# Interface edits in a nanobody against a Laceyella NUDIX domain-containing protein

Target, a NUDIX domain-containing protein from Laceyella: MVFGDSKTCSFVVVGVHVLAVNEKGQVLLKQNGDRWEVPGSLLELGEELEDAARRGFFEETGLVMGSMRLVGVFSGKKYLFQFDDEQAYLVTAVYATSEIYGDFLEANRIQYFNLSQIPTVTEKTHLDFIERLRKQSLPGVCQ

Starting nanobody, numbered sequentially along the chain: EVQLVESGGGLVQAGGSLRLSCVASGITISTDMLAWYRQPPGNERDWVATIYRDKTVYADSVKGRFTVSRDNAKNTLYLQMNSLEPEDTATYYCWDFNHDIWGQGTLVTVSS

The two are predicted to dock like this:
Amino acid sequence: MVFGDSKTCSFVVVGVHVLAVNEKGQVLLKQNGDRWEVPGSLLELGEELEDAARRGFFEETGLVMGSMRLVGVFSGKKYLFQFDDEQAYLVTAVYATSEIYGDFLEANRIQYFNLSQIPTVTEKTHLDFIERLRKQSLPGVCQ
Amino acid sequence: EVQLVESGGGLVQAGGSLRLSCVASGITISTDMLAWYRQPPGNERDWVATIYRDKTVYADSVKGRFTVSRDNAKNTLYLQMNSLEPEDTATYYCWDFNHDIWGQGTLVTVSS
Repeated sequence: MVFGDSKTCSFVVVGVHVLAVNEKGQVLLKQNGDRWEVPGSLLELGEELEDAARRGFFEETGLVMGSMRLVGVFSGKKYLFQFDDEQAYLVTAVYATSEIYGDFLEANRIQYFNLSQIPTVTEKTHLDFIERLRKQSLPGVCQ
Repeated sequence: EVQLVESGGGLVQAGGSLRLSCVASGITISTDMLAWYRQPPGNERDWVATIYRDKTVYADSVKGRFTVSRDNAKNTLYLQMNSLEPEDTATYYCWDFNHDIWGQGTLVTVSS
């Protein structure tokens, strides 16, 4: 499917991202090159979004998540990315979990960060995910 | 109908071994993310191990003692439990994340 301005071709893709938060309220990020990112994946053909979230999280971190909740769906101009001579338009469902099982694989370059101290080299669109989670948590503590 | 059925539980002395089986029917589990959980008496279910494709991950309490595996031809998930301790006493359940179903459980009792 192609959607773009008068001179370019673009493809719409669907992604998922997982905000895994530990008991200290810290969020898990994975280092990709010089940047930190929220773990995620692209949706595979015929795959349910929650299955993609669990699969992507496991493949990127080696960790298993239990229950999860939808934080939001993110889209818009910020999610247009240049791919060769084409643009990819990402629509991504972002989930949160506090049920995290297993241990890190050191080869995955994974670390927990305080929400107030997210690295400045973090992927810009992923900062939006983290901020949305923070705002949802501000009214109080879920009991 | 769709079922997961665990078997192989029983009474075993500390230091012993058991092999649990989880046979799936009504679904094919070869491409699924699968797990073993256990519920100690009077407690909540705890995650034990997960297998997906060629990757396995284990809870710290069982790492090095338990091995999860899958036989796709028999549509069966296994849990090999070695060096059993009294703290391993629990009802063991298999879980299929993709189909969101549990087995009925098999009781493992480890005596000292």

All structures and binding outcomes described here are computed predictions, not experimental measurements.

## CDR2 and CDR3

Step 1 combines the binder edits T50D in CDR2 and F97L in CDR3, and the pair is strongly disfavored by the calculation. In the starting design, T50 rests against target V64, and F97 against target R54 and V64. The variant cannot be placed reliably on the target. Burying a carboxylate beside valine and removing an aromatic ring are both plausible costs, but this step cannot separate them. Neither edit is kept.

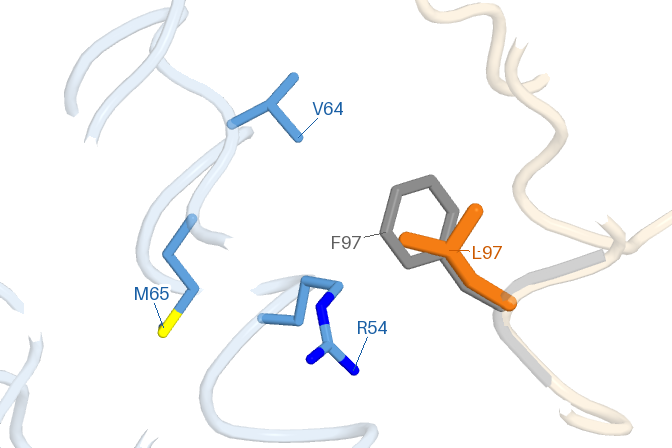
F97L, with the variant overlaid on the earlier pose, showing the old side chain in gray, the new one in orange, and target R54, V64 and M65 in blue. Throughout, dashed lines are the polar contacts of just the one model drawn; the text goes by what most predictions agree on, which may be fewer bonds.

Step 2 combines K55R in CDR2 with H99K in CDR3, and the calculation favors the result. Binder K55 lies against target F58; the arginine keeps that contact and also reaches target L105. Position 99 has no persistent contact as either histidine or lysine. The broader arginine tip may cover more surface, but the gain belongs to the pair, and both edits are carried forward.

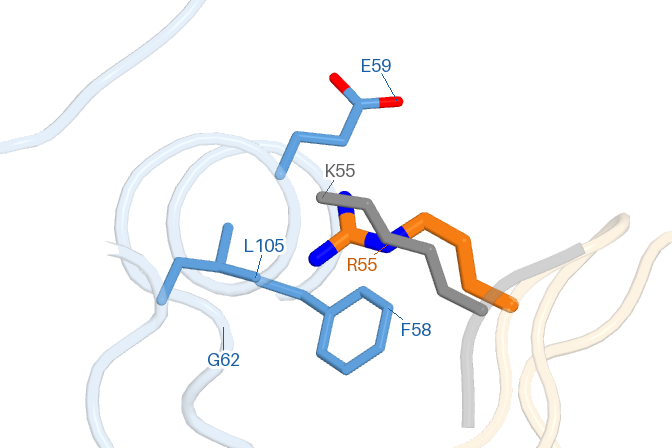
Binder edit K55R beside target F58, E59, G62 and L105.

Step 3, D100E in CDR3, is strongly favored over the best design so far. The edit preserves the negative charge and lengthens the side chain by one methylene group. Neither residue touches the target consistently, so the contacts do not explain the gain. E100 is retained.

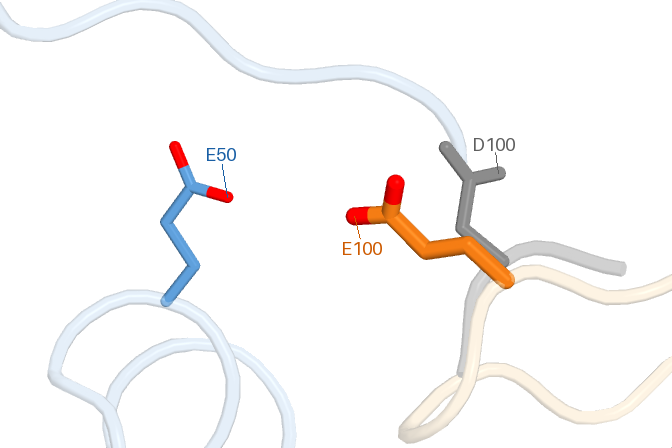
Binder edit D100E, shown with target E50.

## Binder positions facing target V64

Step 4 introduces T50Y, which the calculation strongly disfavors. The small threonine sits against V64 in a target loop, whereas the tyrosine variant has no dependable binding geometry. A likely reading is that this site lacks room for an aromatic ring. T50 stays.

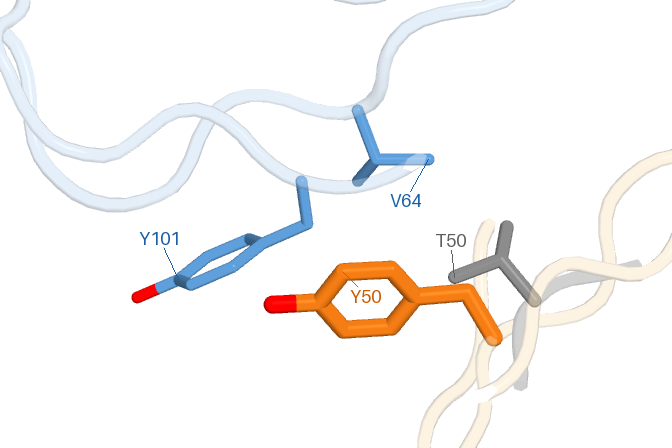
Binder edit T50Y near target V64 and Y101.

Step 5 pairs T50L with F97V and is strongly disfavored. L50 keeps the contact with target V64 and adds target Y101, while V97 holds target R54 but loses V64. Elsewhere, binder M33 gains contact with target V64, binder N98 loses target D51, and binder R53 comes close to the like-charged target R55. Enlarging one side chain while shrinking the other appears to rearrange the packing unfavorably, though neither edit can be blamed alone. Both are dropped.

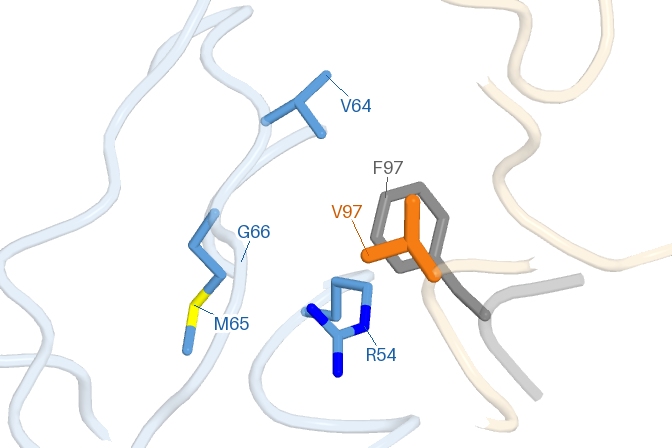
Binder edit F97V with target R54, V64, M65 and G66.

## CDR2 around target F58

Step 6 makes the edit Y52W, and the calculation disfavors it. Tyrosine and tryptophan both lie against R55 and F58 on the target helix. The larger ring may fit less comfortably, but the unchanged partners offer no clear explanation. Y52 remains.

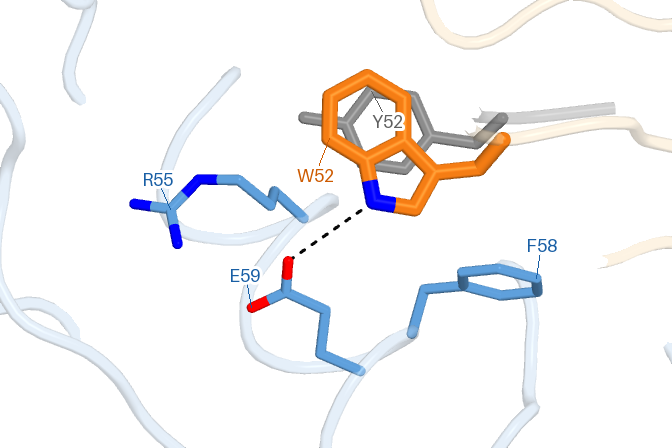
Binder edit Y52W beside target R55, F58 and E59.

In step 7, V57I is disfavored relative to the best design so far. Isoleucine contacts target F58 just as valine does, so the extra hydrophobic bulk finds no new partner. The contacts leave the loss itself unexplained, and the edit is discarded.

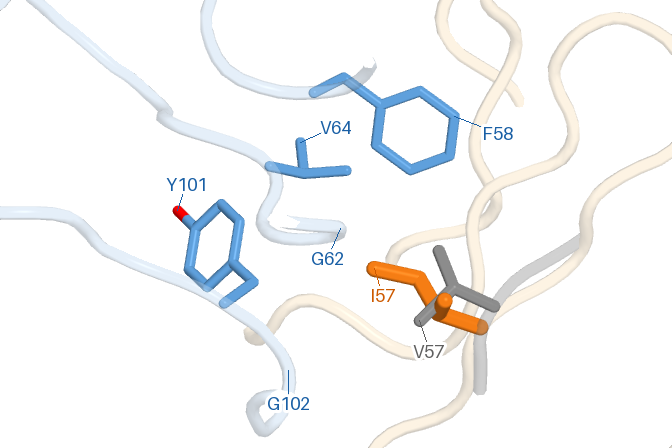
Binder edit V57I with target F58, G62, V64, Y101 and G102.

Step 8, V57Q, is favored by the calculation. In place of valine's contact with target F58, glutamine forms hydrogen bonds to the backbone of target G62 and D103 and settles against target G62, V64 and G102. Its flexible side chain and neutral amide seem suited to these loops, where glycines leave the main chain accessible. Q57 joins the best design so far.

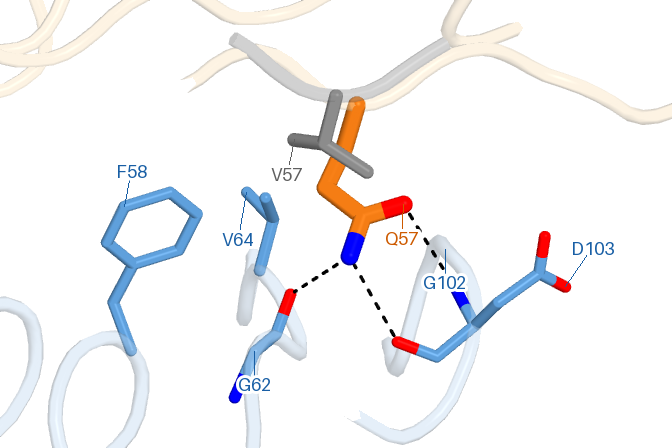
Binder edit V57Q among target F58, G62, V64, G102 and D103.

Step 9 tests Q57Y, an edit the calculation strongly disfavors. Glutamine links two target loops through their backbones, but with tyrosine no credible complex emerges. The rigid ring probably cannot reproduce the amide's hydrogen bonds within the same space. Q57 is kept.

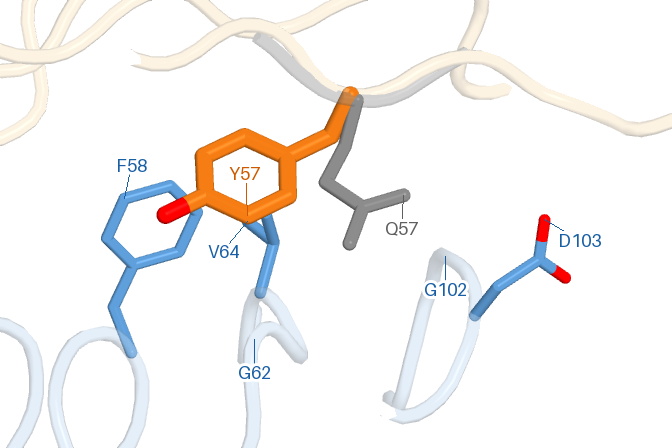
Q57Y, with the variant overlaid on the earlier pose, beside target F58, G62, V64, G102 and D103.

## CDR1 and CDR2 at the target helix and neighboring loops

Step 10, M33I in CDR1, is strongly disfavored. M33 lies against R54 and F58 of the target helix, and the isoleucine variant has no reliable placement. Both residues are hydrophobic and similar in size, which suggests that shape matters: methionine is long and flexible, whereas isoleucine branches next to the backbone. M33 stays.

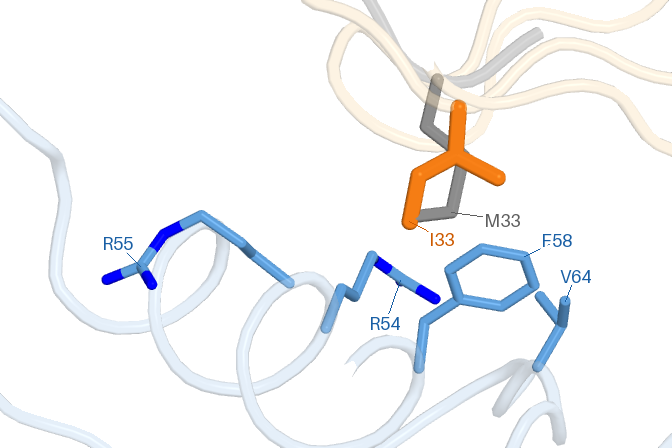
Binder edit M33I near target R54, R55, F58 and V64.

Step 11 combines M33Y and Y52H, and the calculation strongly disfavors the pair. The original residues both touch target F58, with M33 also meeting target R54 and Y52 meeting target R55. The variant's position is too uncertain to assign contacts. Tyrosine may crowd position 33, and the smaller, more polar histidine may cover the helix less well, but their effects are not isolated. Neither is adopted.

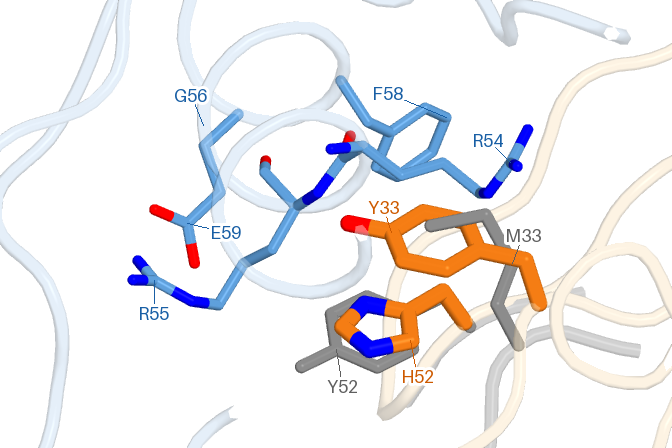
Binder edits M33Y and Y52H with target R54, R55, G56, F58 and E59.

In step 12, Q57D is strongly disfavored. Glutamine's backbone hydrogen bonds disappear, and aspartate only grazes target Y101 and G102. The binder shifts, separating its W47 from target G102 and its F97 from target V64. Binder D60 also leaves the like-charged target D103, evidently without compensating. Aspartate is probably too short to span the loops, and its charge may be unwelcome near backbone carbonyls. Q57 remains.

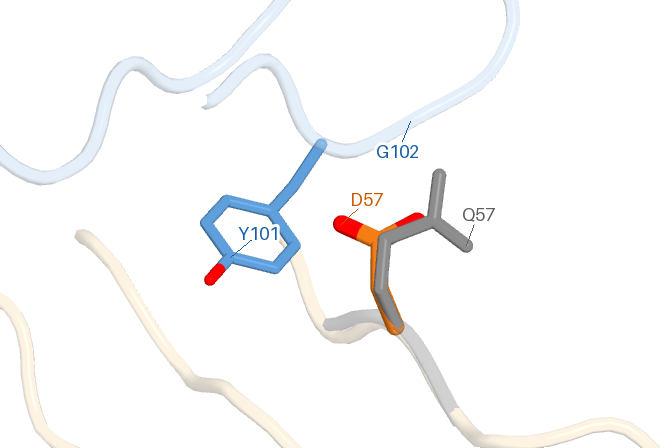
Q57D, with the earlier binder overlaid on the new pose, near target Y101 and G102.

Step 13 introduces M33Q, which is strongly disfavored by the calculation. Glutamine contacts target V64 instead of R54 and F58. Binder Q57 loses its own contact with V64, while binder N98 gains a hydrogen bond to target D51. Since glutamine roughly matches methionine in length, and isoleucine matches it in being nonpolar, position 33 appears to need both properties together. The edit is not carried forward.

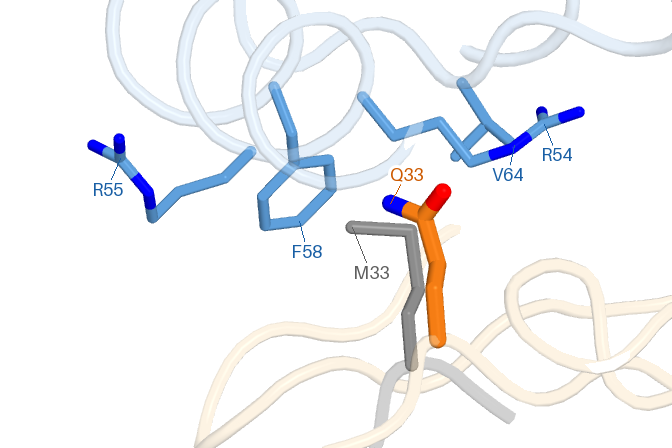
Binder edit M33Q beside target R54, R55, F58 and V64.

## The periphery of CDR2

Step 14, R55K, restores the starting residue, and the calculation has essentially no preference. In the best design so far, binder R55 rests on target F58 and hydrogen-bonds to its backbone; lysine keeps only the packing. That bond therefore seems to add little here. Because other positions have changed since step 2, this does not establish H99K as the source of that earlier gain. The binder keeps R55.

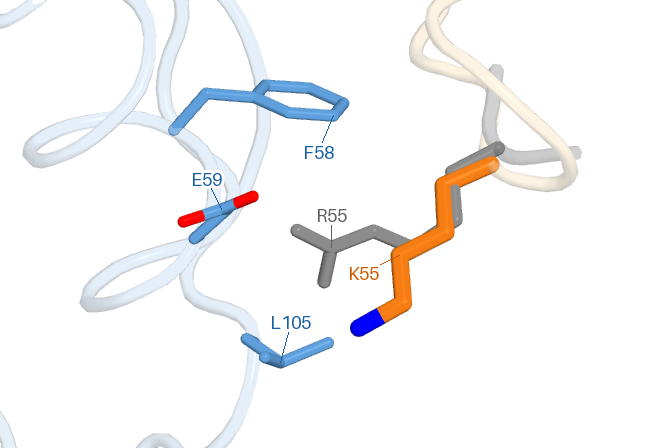
Binder edit R55K with target F58, E59 and L105.

Step 15, Y58V, is neither clearly favored nor disfavored. Binder position 58 makes no lasting contact with the target as either residue, consistent with its tolerance of a much smaller side chain. Y58 is retained.

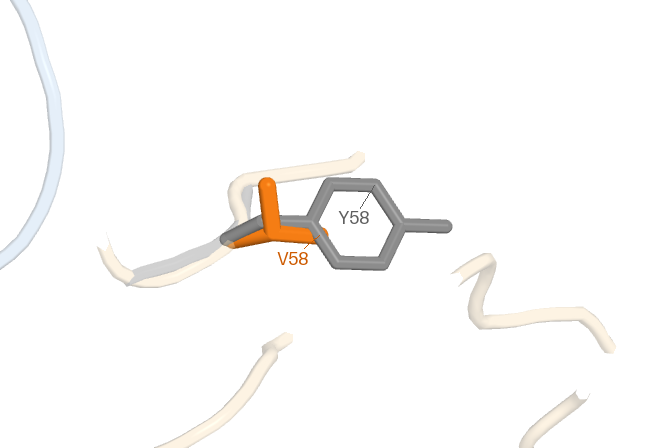
Binder edit Y58V, with no target residue close enough to be drawn.

## The whole interface

The best design overall carries K55R, V57Q, H99K and D100E. The calculation strongly favors it over the starting nanobody, and its interface is predicted with confidence.

Final sequence: EVQLVESGGGLVQAGGSLRLSCVASGITISTDMLAWYRQPPGNERDWVATIYRDRTQYADSVKGRFTVSRDNAKNTLYLQMNSLEPEDTATYYCWDFNKEIWGQGTLVTVSS

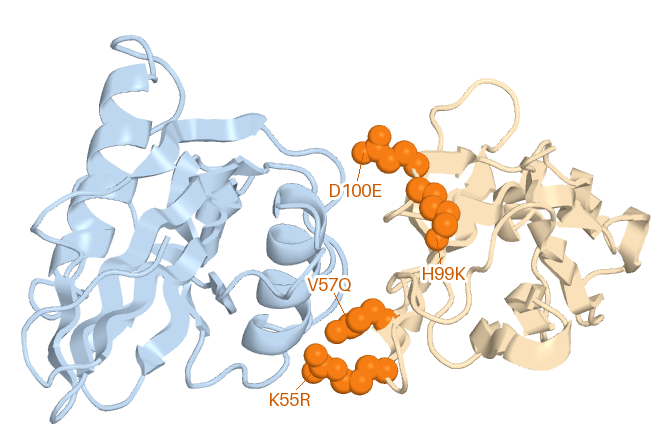
The final complex, with the target in pale blue, the binder in pale orange, and the side chains changed by K55R, V57Q, H99K and D100E as orange spheres.

The predictions favor a binder that covers the target helix around R54 and F58 while engaging the adjacent loops. On the helix, they prefer flexible, nonpolar methionine at binder position 33 and tyrosine over tryptophan at 52, with either arginine or lysine at 55. On the loops, they favor a small threonine at 50 against target V64, and glutamine at 57 to reach the backbone of target G62 and D103. Binder F97 spans target R54 and V64, although it is replaced only in paired edits. Glutamate is strongly preferred to aspartate at 100, for reasons the contacts do not reveal.

Several unedited residues complete the modelled interface. Binder W47 lies on target Y101 and G102, and binder N98 on target D51, while binder R53 and K63 form salt bridges with target E59 and D103, respectively.

The predictions argue against branched isoleucine or polar glutamine at 33, a bulky ring at 50, and the tested double replacements at 50 and 97. At 57, they disfavor added hydrophobic bulk, an aromatic ring or a short acidic side chain, and favor a neutral amide long enough to link the target loops.